Designing an antibody Fv against an archaeal Alba-like protein

An arginine projects from a helix of the target, placing a positive charge beside a largely nonpolar patch of leucine, valine and alanine. The target is the DNA/RNA-binding protein Alba-like domain-containing protein of a Thermoprotei archaeon, and the binder is an antibody Fv. All structures and outcomes here are computed predictions, and none has been measured in an experiment.

Target sequence: MNAEERCVVYVGGKALARYVLALLYKFNVEGCGGVDVVARGAYVYRAVSAVVAFLQLMGRGYAAVDVRIGTVALRSSSDERRVSKISIRVERMDVVP

Starting design: VH: EVQLQQSGPELVQPGASVKISCKTSGYTSFFLLSHWVKQSHGKSLEWIGGIFTDDGDTSYKQSFKDKATLTVDKSSSTAYMELNSLTSEDSAVYYCATIFEFYWGQGTLVTVSA VL: DILLTQSPAILSVSPGERVSFSCRASQSVNKFLHWFQQRINGSPRLLIEYATNLHSGIPSRFSGSGSGTDFTLTINSVESEDIADYYCQQFSINSVTFGSGTKLEIK

Predicted complex (target, then binder):
């Protein structure tokens, strides 16, 4: 059984291709049937961009099946901040050869 | 569709440098990572390195680290490979390829005259 | 460094025959292995991605199998247009290597 925590890609400020390659790694090496692509704050648009690029490159074999948006609290020793968050669920579609 | 157009053949002297271009047209997703491959006459394919087009970060096969320099121009969707200090052993066809190696350029023949 | 050993170096078959190409890795590459076709004077063309997945636009007579260290490309009914060199390629986060190739000859 694949653990849900293992099948997550957190998108930050690295080159976009690295997140696209990470998605492939999750599907093909770690055996994930679905991957959550997650980002916060300024990186929200980059998560969308990484998923869109992945879908364009991989074609009909994959789909974005759910998108969740909201806020999350970022805690420090004395403060709490709220920032936007996105989670995009990408799943491999079983396409017969 | 996606097309990778490489610069034309080069005939150069030993010790010179050459810079090969690779322009990607079509979906911008195919220009996220560019790979470079060498093929000497009658021999197999040899990976040289790759460049992440977003930030210019590079990865090289160890044997090419002192031979090849990869760069990109994002505004023109063009990747470049410069080969320095050329010798006859550098005579080959050089290919560029997209992320996942889905598409390849037509190749650039480099001939280093003895 | 991961070595890919392709055998045989040359396959000579008649049109319509089934042919198989072997690729063996010096250590496990899981399913991170592609198969390429290169016709004379042509660029490499991706046939099989991730050991088993037929690339879009490639005829169904091509198939791939294997994982780990032992991989096979199969053409179930060879056609004259299949005259080419065939290469396997492994890829990892920090390494890409190609096999030595197998030449397919057709009468």
């Amino acid at each position: 059984m694949n653990a849900e925590e293992r099948c997550v890609v957190y998108v930050g400020g690295k080159a976009l291709a690295r997140y696209v390659l990470a998605l492939l790694y999750k599907f093909n090496v770690e055996g994930c049937g679905g991957v959550d692509v997650v980002a916060r704050g300024a990186y929200v648009y980059r998560a969308v961009s990484a998923v869109v690029a992945f879908l364009q490159l991989m074609g009909r074999g994959y789909a974005a099946v759910d998108v969740r948006i909201g806020t999350v609290a970022l805690r420090s020793s004395s403060d709490e901040r709220r920032v936007s968050k996105i989670s995009i669920r990408v799943e491999r579609m079983d396409v017969v050869p | 569709e996606v097309q990778l157009q490489q610069s034309g053949p080069e005939l150069v002297q030993p010790g010179a440098s050459v810079k090969i271009s690779c322009k990607t047209s079509g979906y911008t997703s195919f220009f996220l990572l560019s790979h470079w491959v060498k093929q000497s006459h009658g021999k197999s394919l040899e990976w040289i390195g790759g460049i992440f087009t977003d930030d210019g970060d590079t990865s090289y096969k160890q044997s090419f680290k002192d031979k090849a320099t990869l760069t990109v121009d994002k505004s023109s969707s063009t990747a470049y490979m410069e080969l320095n200090s050329l010798t006859s052993e550098d005579s080959a066809v050089y290919y560029c390829a997209t992320i996942f190696e889905f598409y390849w350029g037509q190749g650039t023949l480099v001939t280093v005259s003895a | 460094d991961i070595l890919l050993t392709q055998s045989p170096a040359i396959l000579s078959v008649s049109p319509g025959e089934r042919v198989s190409f072997s690729c063996r890795a010096s250590q496990s590459v899981n399913k991170f292995l592609h198969w390429f076709q290169q016709r004379i004077n042509g660029s490499p063309r991706l046939l099989i991605e991730y050991a088993t997945n037929l690339h879009s636009g490639i005829p169904s007579r091509f198939s791939g199998s294997g994982s780990g260290t032992d991989f096979t490309l199969t053409i179930n009914s060879v056609e004259s247009e299949d005259i080419a060199d065939y290469y396997c390629q492994q890829f990892s986060i920090n390494s890409v290597t190609f096999g030595s190739g197998t030449k397919l000859e057709i009468k």

Binder residues carry a VH or VL label, and all others belong to the target. Numbering runs sequentially along each chain and follows no antibody scheme.

At the start, that arginine, Arg18, forms a salt bridge with VH Asp57, while VH Asp54 pairs with Arg46. VH Ile99 and VH Phe100 of CDR-H3 cover the nonpolar patch around Val20, Leu21 and Leu57. CDR-H1 reaches from Ala17 to Gln56, and VL lies over Tyr25, Asn28 and Val29. A script chooses the changes, applying each step to the running best.

The first step combines VH L33F with VL F32Y, and it ranks far worse than the start. VH Leu33 in CDR-H1 only grazes Ala17 and Leu21, while VL Phe32 in CDR-L1 rests on Tyr25 and Val29. Both replacements add bulk, so crowding is plausible, but the variant cannot be placed reliably on the target and neither change can be singled out.

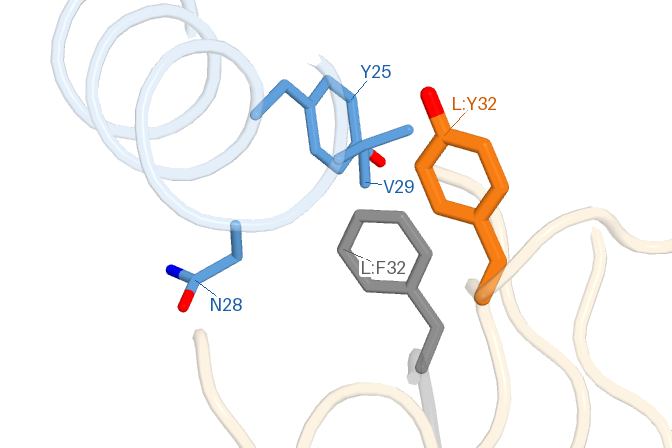
VL F32Y is shown with the old side chain in gray, the new one in orange, and target Tyr25, Asn28 and Val29 in blue. Dashes in these pictures mark polar contacts in a single prediction; the description keeps to bonds found in a majority of the models.

Next, VH F31W is computed to be strongly unfavorable. VH Phe31 belongs to CDR-H1 but has no consistent contact with the target, and with tryptophan the binding orientation becomes uncertain. Contacts do not explain this, though the larger ring may disturb the loop itself.

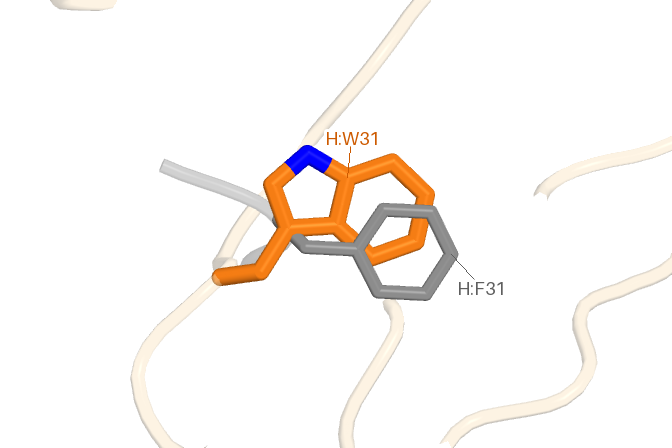
VH F31W is shown, with no target residue near enough to draw.

One position along, VH L32R is predicted to destabilize the complex greatly. The leucine lies against Leu16 and Ala17, whereas the arginine variant finds no dependable placement. A long, charged side chain probably suits this nonpolar spot poorly, especially on a face that already carries arginines.

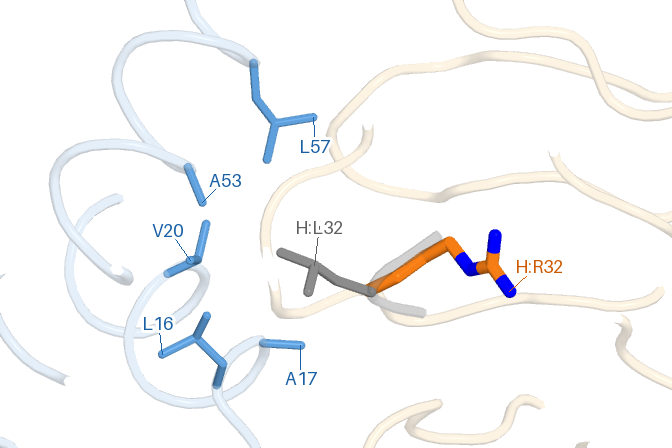
VH L32R is laid onto the earlier design's pose, beside target Leu16, Ala17, Val20, Ala53 and Leu57.

Pairing VH L32Y with VH I99W ranks far worse than the running best. VH Ile99 sits in the middle of the site, touching Ala17, Val20, Leu21 and Leu57, and no trustworthy arrangement emerges once both aromatic rings are present. Tryptophan may be too large there, but the tyrosine could equally be responsible.

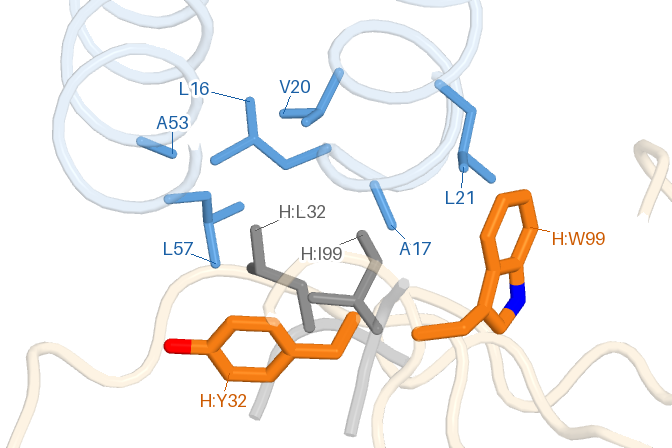
VH I99W and VH L32Y are laid onto the earlier design's pose, with target Leu16, Ala17, Val20, Leu21, Ala53 and Leu57.

VH L32Y together with VL E49P is computed to be highly unfavorable. VL Glu49 is a framework residue that just brushes Met58, and the variant's position is too uncertain to assign new contacts. Proline could distort the framework backbone. The tyrosine is shared with the previous step, which is suggestive, but neither step tests it alone.

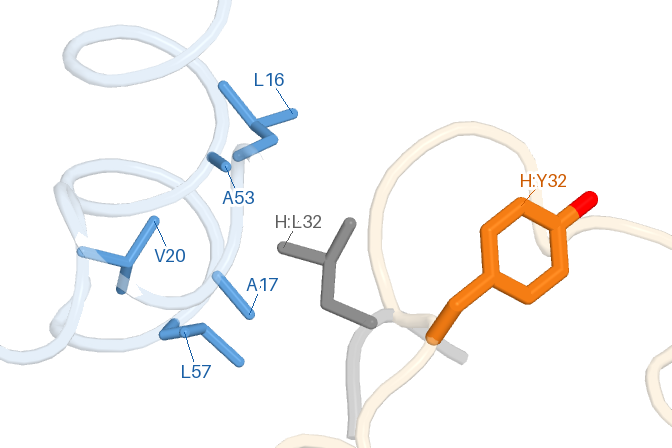
VH L32Y is shown near target Leu16, Ala17, Val20, Ala53 and Leu57.

In CDR-L1, VL F32A is predicted to stabilize the complex, and it is carried forward. Alanine still touches Tyr25 and Val29, so the ring is not needed to reach them. VL Asn30 gains a hydrogen bond to the Val29 backbone, and VL Asn94 gains one to Arg18. In exchange, VH Ser29 leaves Ala53, VH Leu32 leaves Leu16, and the salt bridge from VH Asp54 to Arg46 opens. The smaller side chain seems to let the Fv settle differently against the helix.

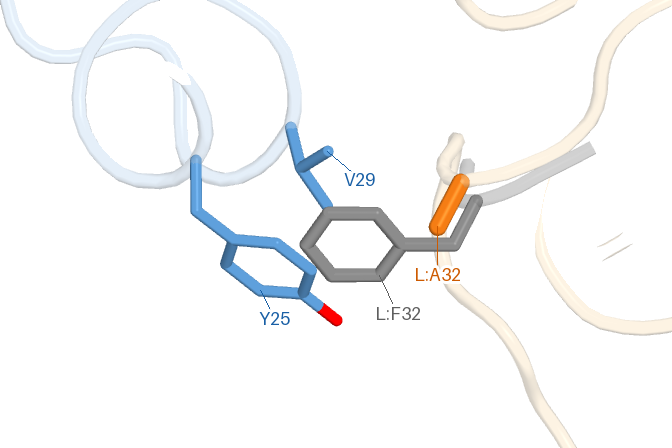
VL F32A is shown beside target Tyr25 and Val29, with the old binder laid onto the new pose.

On this background, VH S29A with VH L32F ranks about the same and is not kept. The serine's faint contact with Gln56 disappears, and phenylalanine skims Ala17 where leucine skims both Ala17 and Val20. VH Phe30 also loses its packing against Leu57. In this setting, at least, VH position 32 can accommodate a nonpolar ring.

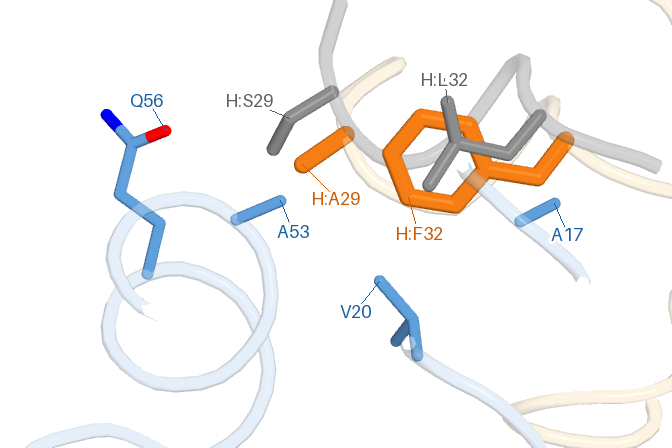
VH L32F and VH S29A are shown with target Ala17, Val20, Ala53 and Gln56.

The CDR-H3 change VH F100M is computed to be favorable and joins the running best. Before the change, the phenylalanine covers Ala17, Val20, Leu21 and Leu24, and methionine keeps only Leu21 and Leu24. Meanwhile VH Ser29 comes to rest on Ala53 and Gln56, and VH Asp54 recovers its salt bridge with Arg46. The new hydrogen bonds from VL Asn30 and VL Asn94 are lost, as is the contact of VL Ala32 with Val29. A flexible, unbranched side chain may fit among the leucines in a way that lets the other VH loops seat better.

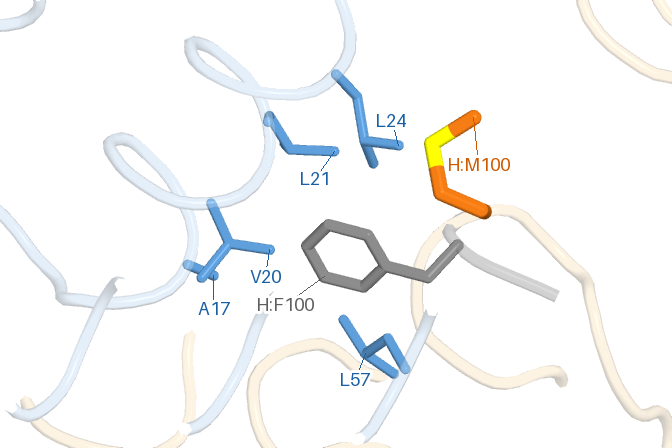
VH F100M is shown with target Ala17, Val20, Leu21, Leu24 and Leu57.

With VH F30H, the ranking is essentially unchanged, and phenylalanine stays. Histidine lies against Leu57 just as phenylalanine does, which suggests that a smaller, more polar ring can supply this CDR-H1 contact.

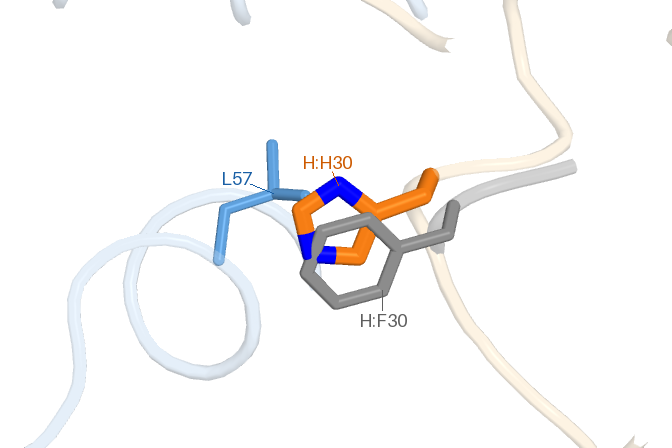
VH F30H is shown next to target Leu57.

The framework change VL E49R is computed to be neutral and is set aside. Glutamate and arginine both make only glancing contact with Met58. Since reversing the charge matters so little, this position probably has no important electrostatic partner on the target.

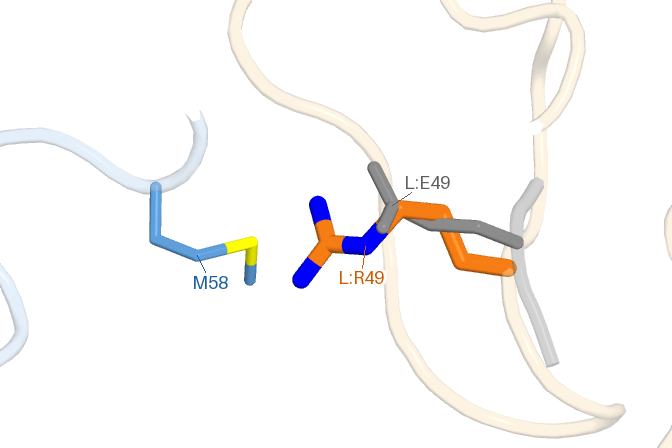
VL E49R is shown next to target Met58.

Together, VH D54E and VH F102Y are predicted to stabilize the complex, and both enter the running best. In CDR-H2, glutamate does what aspartate does: it touches Ala15, hydrogen bonds to the Leu16 backbone and pairs with Arg46. In CDR-H3, tyrosine keeps the phenylalanine's contact with Met58 but gives up Leu57. The longer acid might reach its partners more comfortably, or the hydroxyl might suit a partly exposed position. The contacts show no clear cause, and the credit belongs to the pair.

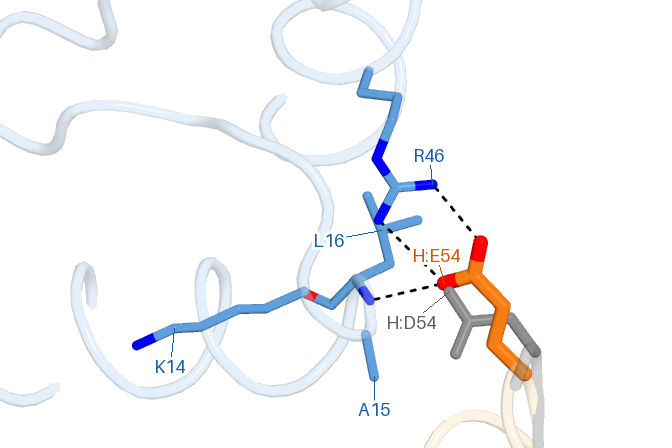
VH D54E is shown with target Lys14, Ala15, Leu16 and Arg46.

Also in CDR-H2, VH F52Y ranks level with the running best and is not adopted. Either ring lies across Ala15, Ala17 and Arg18. The aromatic face appears to do the work, with the hydroxyl adding no evident interaction.

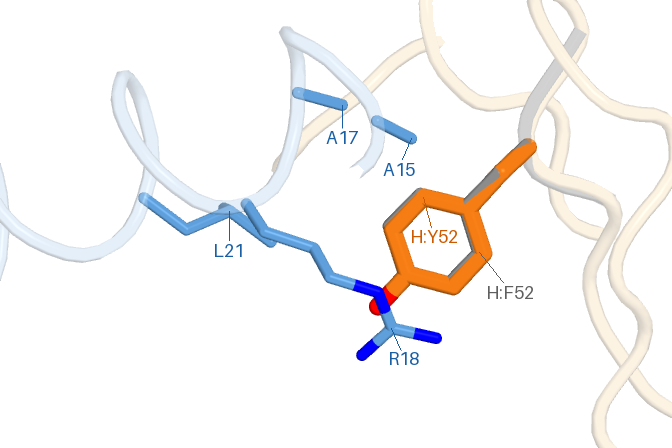
VH F52Y is shown with target Ala15, Ala17, Arg18 and Leu21.

Back in CDR-H1, VH F30P is predicted to destabilize the complex severely. Proline fails to maintain the contact with Leu57, and the losses spread: the backbone hydrogen bond between VH Ser29 and Gln56 goes, as do the packing of VH Tyr102 on Met58 and the hydrogen bond from VL Asn53 to Asn28. Given that histidine is tolerated here, the likely cause is the loss of a flat aromatic surface, the backbone restriction of proline, or both.

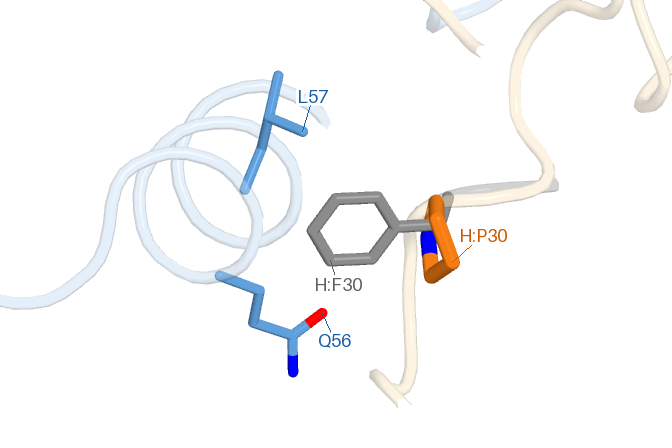
VH F30P is shown beside target Gln56 and Leu57.

VL N30K makes no appreciable difference to the ranking, so asparagine remains. Both side chains lean on Val29 from CDR-L1. Lysine presumably makes that contact through its methylene groups and leaves its charge in solvent.

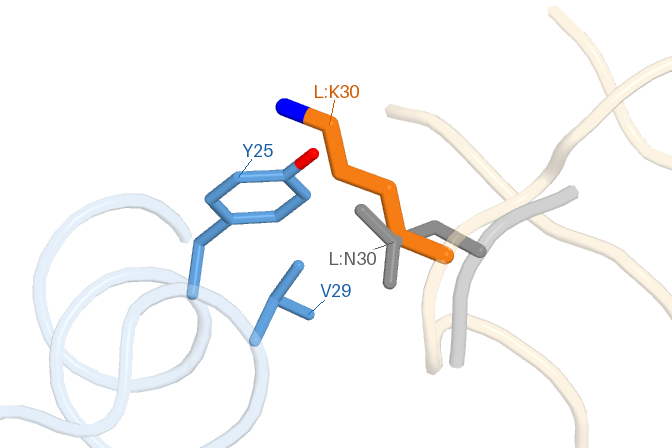
VL N30K is shown beside target Tyr25 and Val29.

Combining VH L32D with VL S92T is computed to be unfavorable, and neither is kept. Aspartate only grazes Ala17, where leucine packs against it, and neither serine nor threonine at the CDR-L3 position engages the target consistently. The Fv shifts, so that VL Asn30 hydrogen bonds to the Val29 backbone and VL Ala32 touches Val29. At the same time VH Ile99 leaves Leu57, VH Tyr102 leaves Met58, and the backbone hydrogen bond between VH Ser29 and Gln56 breaks. A charge against the nonpolar patch is the likelier cause, in line with VH L32R, although this step does not isolate it.

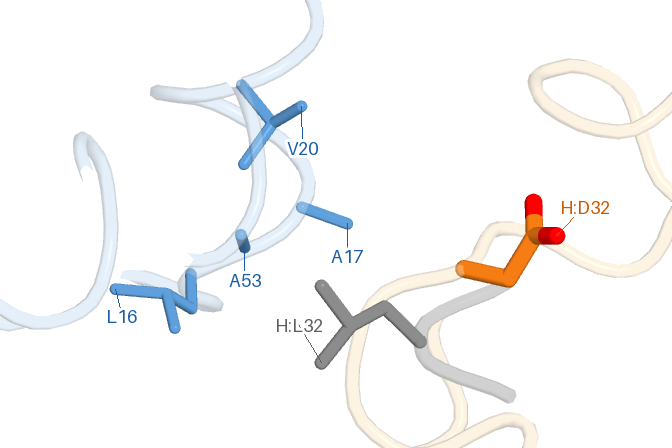
VH L32D is shown with target Leu16, Ala17, Val20 and Ala53.

The best design overall carries VL F32A, VH F100M, VH D54E and VH F102Y. It ranks far better than the start, and its interface is predicted with confidence.

Final design: VH: EVQLQQSGPELVQPGASVKISCKTSGYTSFFLLSHWVKQSHGKSLEWIGGIFTEDGDTSYKQSFKDKATLTVDKSSSTAYMELNSLTSEDSAVYYCATIMEYYWGQGTLVTVSA VL: DILLTQSPAILSVSPGERVSFSCRASQSVNKALHWFQQRINGSPRLLIEYATNLHSGIPSRFSGSGSGTDFTLTINSVESEDIADYYCQQFSINSVTFGSGTKLEIK

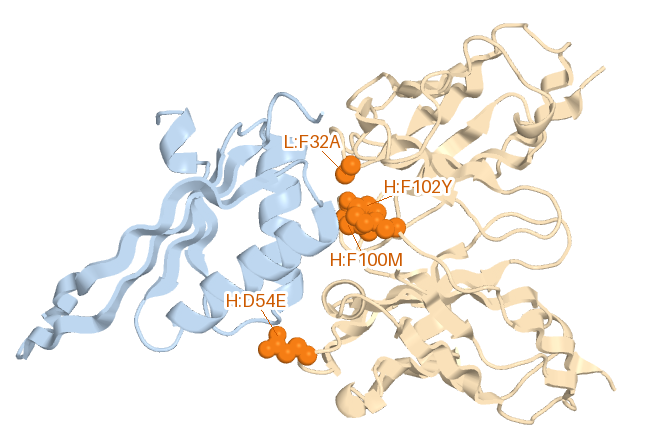
The whole final complex is shown with the target in pale blue, the binder in pale orange, and the side chains that differ from the start as orange spheres.

Against this target, the predictions favor a nonpolar center built from moderately sized side chains. VH Ile99 covers Ala17, Val20, Leu21 and Leu57, and methionine is preferred to phenylalanine at VH position 100, against Leu21 and Leu24. Aromatic rings surround this center: phenylalanine or histidine at VH position 30 for Leu57, phenylalanine or tyrosine at VH position 52 for Ala15, Ala17 and Arg18, and VH Tyr102 for Met58.

At the rim, the favored design meets the arginines with acids, VH Glu54 for Arg46 and VH Asp57 for Arg18, and offers hydrogen bonds from VH Ser29 to Gln56 and from VL Asn53 to Asn28. Alanine is preferred to phenylalanine at VL position 32, while VL positions 30 and 49 tolerate a change of charge. VH position 32 appears best kept nonpolar. The predictions argue against arginine there, proline at VH position 30 and tryptophan at VH position 31. On the weaker evidence of paired changes, they also discourage aspartate or tyrosine at VH position 32, extra bulk at VH positions 33 and 99, tyrosine at VL position 32 and proline at VL position 49.